# Shaping a nanobody interface with HPr

The target is the bacterial phosphocarrier protein HPr: MSRAERRVTVASPVGLHARPAARFVTAASEFDGEVRIARPSGASVPATSMLAVLALGVRCGEEIVITAEGEGAEELLDRLAEIAATP

The starting design is a nanobody: QLQLVESGGGLVQPGGSLRLSCAASGFIIIDNEMAWVRQPHGKGLEYIATISSGGGKKLYSDSVKGRFTISRDNAKNTLYLQMNSLKPEDTAMYYCARLALEDDKALVYKGQGTQVTVSS

The predicted pose of the binder on its target:
Amino acid sequence: MSRAERRVTVASPVGLHARPAARFVTAASEFDGEVRIARPSGASVPATSMLAVLALGVRCGEEIVITAEGEGAEELLDRLAEIAATP
Amino acid sequence: QLQLVESGGGLVQPGGSLRLSCAASGFIIIDNEMAWVRQPHGKGLEYIATISSGGGKKLYSDSVKGRFTISRDNAKNTLYLQMNSLKPEDTAMYYCARLALEDDKALVYKGQGTQVTVSS
Repeated sequence: MSRAERRVTVASPVGLHARPAARFVTAASEFDGEVRIARPSGASVPATSMLAVLALGVRCGEEIVITAEGEGAEELLDRLAEIAATP
Repeated sequence: QLQLVESGGGLVQPGGSLRLSCAASGFIIIDNEMAWVRQPHGKGLEYIATISSGGGKKLYSDSVKGRFTISRDNAKNTLYLQMNSLKPEDTAMYYCARLALEDDKALVYKGQGTQVTVSS
């Protein structure tokens, strides 16, 4: 029922790769609901797949759009945004 | 040494179907998140589908949801992609992929690929 969306600029020096990507996917995977991620003009992919996230190729300074559906969606997006924006 | 060998590609008309296979050796596919990705000629890699380690959770890019199905045969250590309702924009080199984590780095290991061409 709850659906939320967040636009985030990735601040990790390595982009959404390596440990930041792993933390992102782990947090998304603990959520009871659908979580998707996209580049602003790209197809949405599941945020719970490490391979899907890595394939986006998001670099430091680039934006992503995260959507979540389910109870606690806004709280999840707060956490995912914090992970992506942390250097 | 880890190996992934994709097969089953070919030329097909729009609306047709193909089933891709990925034979894995050097590791057990049920213990790993496995994916299909594709690369249209002259373009970057595009995520297609994931099957979770140990489980039956299957995830898809919005671009293929409802048309493609990822599956595996654990006894044959083989990953599959059933592709239905194929469109010209599905034309690409298709790879199966495995995630490897070494020393805080995430590495994507993929095979040599199999070409899928959708053309009337």

Structures here are modelled, and each effect on binding is a computational judgment of the interface, not a measurement. Numbering runs sequentially along each chain; target residues are labelled HPr, and all others are the nanobody's.

The nanobody sits against a loop and helix, with A35, L99 and V108 gathered around HPr L51. E33 and T50 hydrogen-bond to HPr S49, while Y47 and L59 rest against HPr P46. D62 and K65 form salt bridges with HPr R36 and HPr E34, respectively. Each round modifies the working design, the best so far.

## Round 1

E33F, L59V and L99D change the hydrogen-bonding glutamate and two leucines, which touch HPr P46, M50 and L51. The result is a predicted loss, with no reliable placement on HPr. Burying a charge at 99 may contribute.

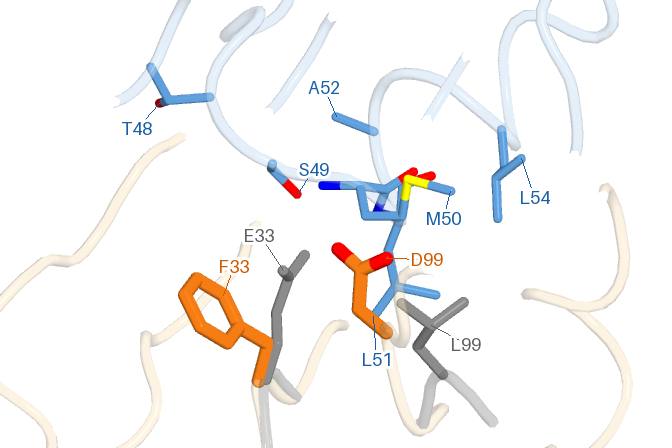
L99D and E33F overlaid on the earlier pose near HPr S49, M50 and L51, with old side chains gray, new ones orange and target residues blue. In every panel, a dashed line is a polar contact in that particular model; some don't hold up in repeat predictions, and the text doesn't count them.

## Round 2

The swaps are E33W, D103G and V108I. E33 bonds to the backbone of HPr M50 and L51, V108 touches HPr L51 and L54, and D103 has no regular partner. Computed binding drops sharply, and the pose is uncertain. Tryptophan may be too bulky here.

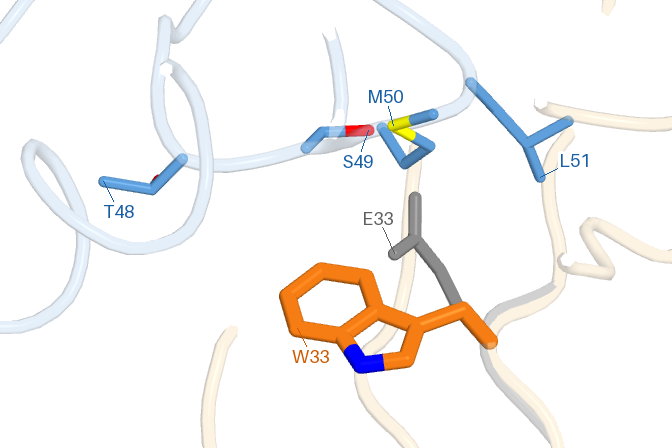
E33W superimposed on the earlier pose beside HPr S49, M50 and L51.

## Round 3

M34L alters a residue grazing HPr L51, and L59S one lying against HPr P46. The variant scores far below the working design, without a convincing pose. Serine plausibly offers the proline ring too little nonpolar surface.

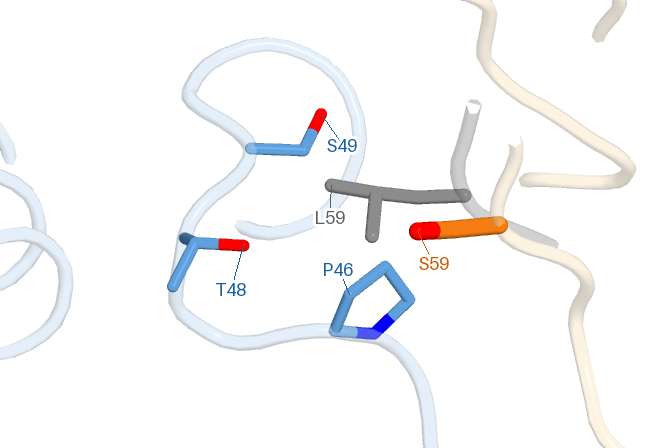
L59S beside HPr P46, T48 and S49.

## Round 4

E33K reverses the charge beside HPr S49, while A106F enlarges a residue brushing HPr A18, M50 and L54. A large predicted loss follows. The new contacts are unresolved, but lysine cannot accept hydrogen bonds as glutamate does, which may matter.

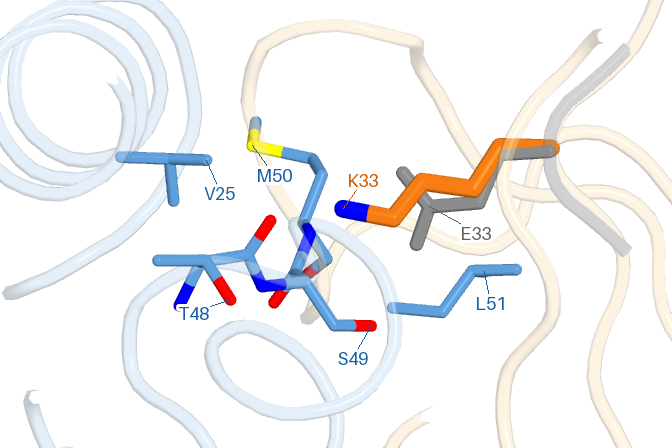
E33K overlaid on the earlier pose near HPr S49, M50 and L51.

## Round 5

E33V and L59N replace partners of HPr S49 and P46, respectively. Together they are predicted to be very damaging, and no dependable pose emerges. A nonpolar group facing a hydroxyl and a polar one facing proline could both be mismatches.

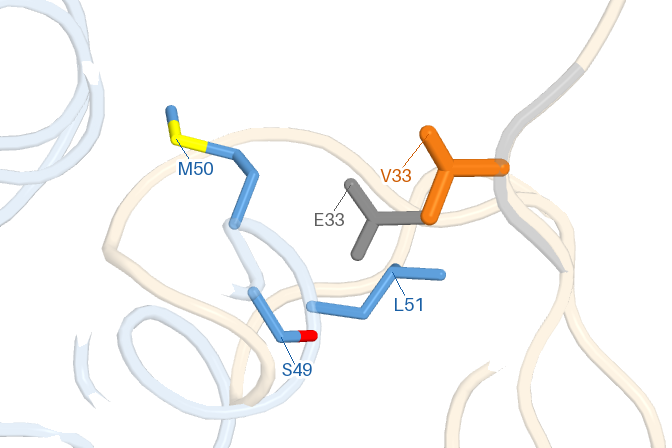
E33V placed on the earlier pose beside HPr S49, M50 and L51.

## Round 6

K58I changes a residue with no lasting contact, and L59Y puts a ring where leucine meets HPr P46. Computed binding falls steeply. Tyrosine might crowd the target loop, though the placement is too uncertain to tell.

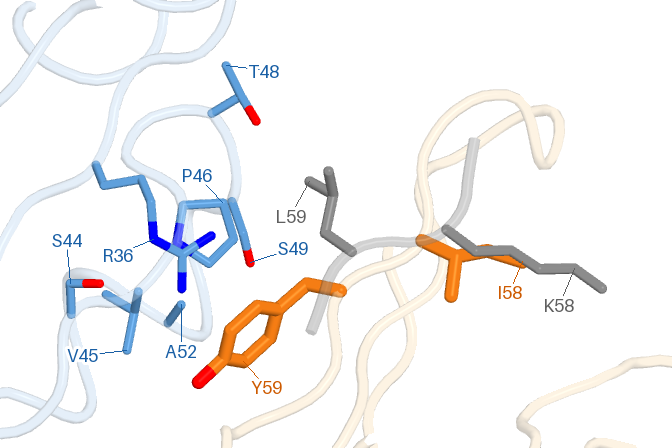
L59Y and K58I near HPr V45, P46 and T48.

## Round 7

E33D shortens the acid that bonds to HPr S49, M50 and L51, while M34I and R98Y replace residues that skim HPr L51. This brings a large predicted gain, and all three enter the working design.

None of the new residues contacts HPr consistently, and T50 loses its packing against HPr S49 but keeps the hydrogen bond. The contacts do not explain the gain; an effect on the nanobody's loop shape is possible.

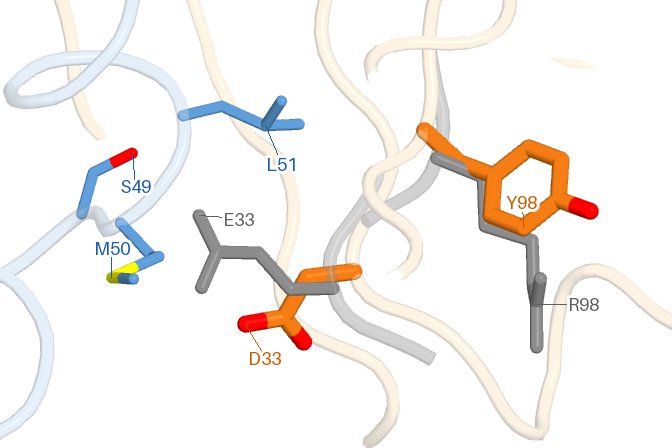
E33D and R98Y near HPr S49, M50 and L51.

## Round 8

T50R replaces a hydrogen-bond partner of HPr S49, and V108W a neighbor of HPr L51. The pair scores far below the working design and yields no trustworthy pose. Either side chain may be too large.

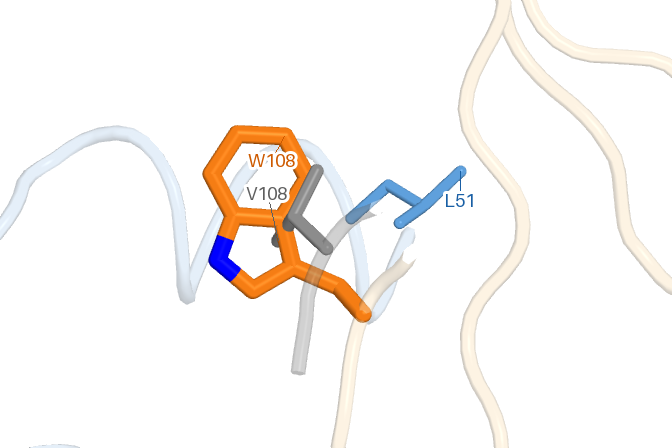
V108W beside HPr L51.

## Round 9

A35Y, K57E and L59I come together. A35 touches HPr L51, L59 touches HPr P46, and K57 lacks a steady partner. The predicted loss is large and the pose unresolved. Tyrosine may overfill the space that alanine leaves for HPr L51.

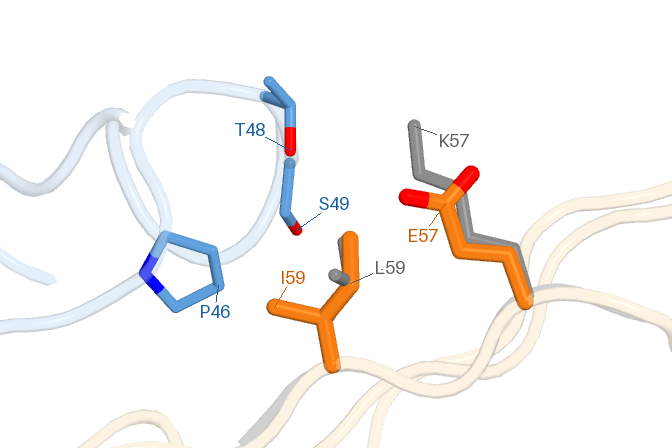
L59I and K57E overlaid on the earlier pose near HPr P46, T48 and S49.

## Round 10

K57G removes a side chain without stable target contacts, while L99R replaces a leucine lying against HPr M50, L51 and L54. Computed binding goes down sharply, with no clear placement. Arginine's charge probably suits this hydrophobic patch poorly.

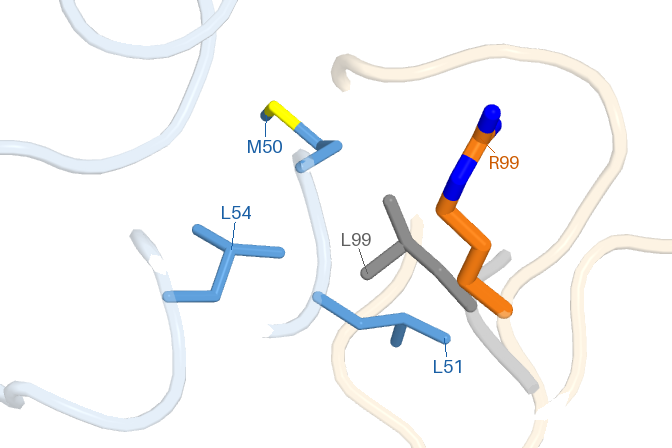
L99R beside HPr M50, L51 and L54.

## Round 11

T50L removes the hydroxyl beside HPr S49, and L99D changes the leucine covering HPr M50, L51 and L54. The combination is predicted to be highly damaging. No reliable pose shows why, but a lost hydrogen bond and a buried charge are plausible costs.

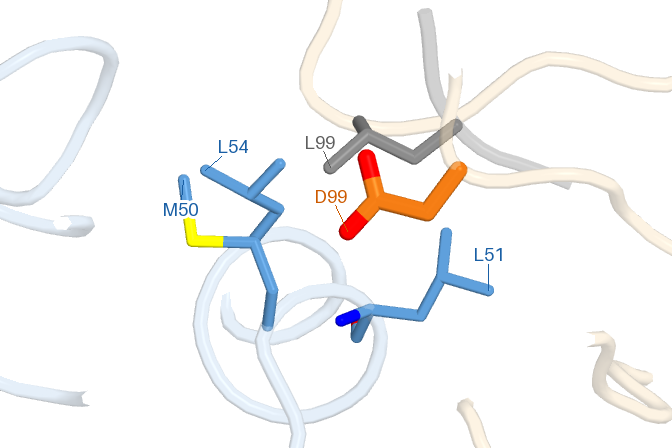
L99D superimposed on the earlier pose near HPr M50, L51 and L54.

## Round 12

I34M and Y98R restore starting residues at positions lacking steady contacts, and D104G changes one grazing HPr A18. The outcome is a large predicted loss with an uncertain pose. The old contacts explain little, although arginine at 98 or a flexible glycine could disturb the nanobody's loop.

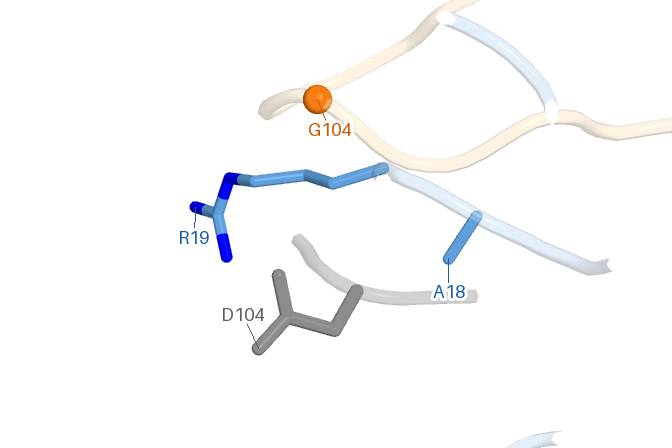
D104G placed on the earlier pose near HPr A18 and R19.

## Round 13

K105D reverses a charge with no regular target partner, and V108I enlarges a residue touching HPr L51. Computed binding goes up, so both swaps are carried forward. I108 reaches HPr L54 as well as HPr L51, while D105 makes no steady contact. Broader hydrophobic packing is a likely reason, though neither swap is tested alone.

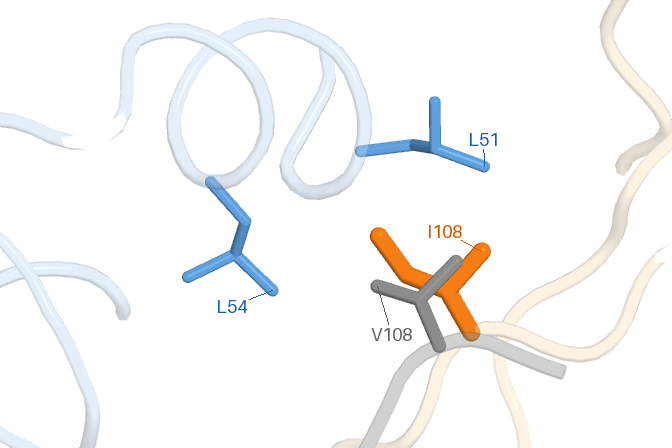
V108I beside HPr L51 and L54.

## Round 14

I34M changes a residue without lasting contacts, and T50D one that now only brushes HPr S49. The variant scores above the working design and replaces it. D50 hydrogen-bonds to HPr S49, while M34 has no consistent partner. The carboxylate may be a better acceptor for the serine hydroxyl, though M34 could help indirectly.

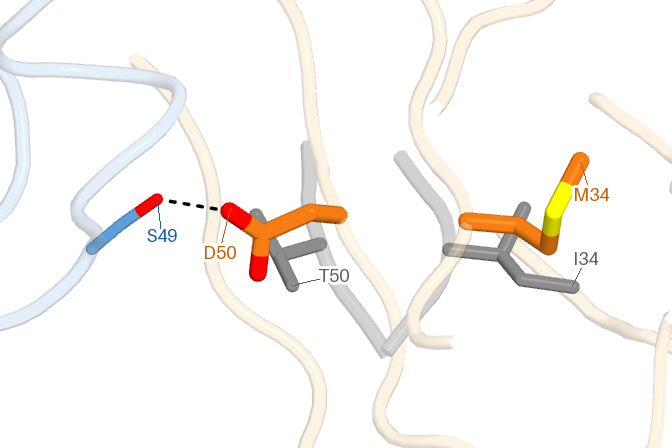
T50D and I34M with HPr S49.

## Round 15

The swaps are D50T, Y98R and D105E. D50 bonds to HPr S49, Y98 grazes HPr L51, and D105 grazes HPr A18. Computed binding falls a long way, leaving the pose in doubt. A weakened serine bond may contribute, as may the arginine shared with round 12.

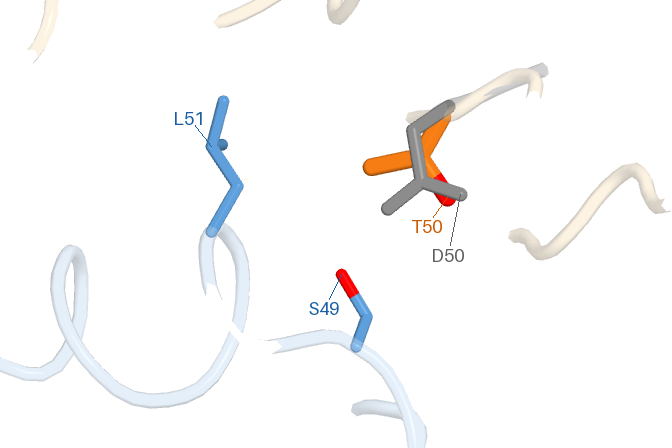
D50T overlaid on the earlier pose beside HPr S49 and L51.

## Round 16

A35L and L99F enlarge two neighbors of HPr L51, the second also touching HPr M50. A large predicted loss results. L35 still meets HPr L51, but F99 trades HPr M50 for HPr L54 and A55. Although D33, Y47 and D50 gain packing, I108 loses HPr L51, L54 and A55. The added bulk seems to displace I108 from the helix.

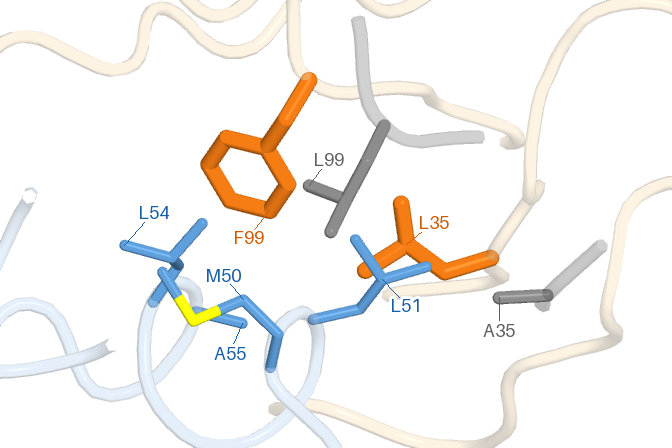
L99F and A35L beside HPr M50, L51, L54 and A55.

## Round 17

L59Y, D105E and L107K are combined. L59 rests on HPr P46, D105 skims HPr A18, and L107 has no steady contact. This variant scores far below the working design. Y59 and E105 keep the same partners and K107 gains none, so the contacts leave the loss unexplained.

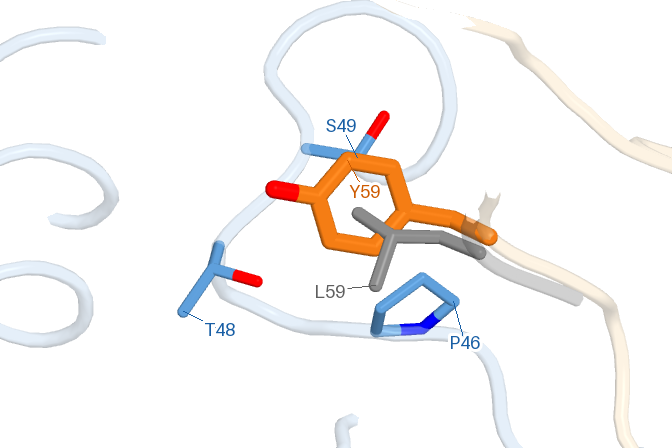
L59Y beside HPr P46, T48 and S49.

## What HPr wants from a binder

The best design comes from round 14 and carries E33D, T50D, R98Y, K105D and V108I: QLQLVESGGGLVQPGGSLRLSCAASGFIIIDNDMAWVRQPHGKGLEYIADISSGGGKKLYSDSVKGRFTISRDNAKNTLYLQMNSLKPEDTAMYYCAYLALEDDDALIYKGQGTQVTVSS

It scores far above the start, and its interface is predicted with confidence.

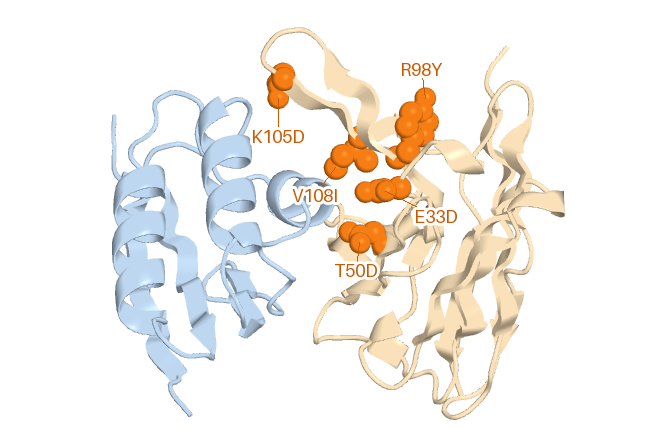
The final complex, with HPr pale blue, the nanobody pale orange and side chains differing from the start as orange spheres.

The predictions favor a fitted hydrophobic surface around HPr L51: small A35, aromatic Y47, and aliphatic L99 and I108, which extend coverage to HPr M50, L54 and A55. Along the target loop, they favor leucine at 59 against HPr P46 and a short acceptor, D50, at HPr S49. Y60, D62 and K65 supply polar links to HPr R36, S44 and E34, though these positions, like Y47, are never varied. Aspartate at 33 and tyrosine at 98 accompany the large predicted gain, with their separate roles unresolved.

The predictions argue against charge at 99, large side chains at 35, 50 and 108, phenylalanine at 99, replacing L59, and restoring arginine at 98. Each caution rests on swaps made in combination.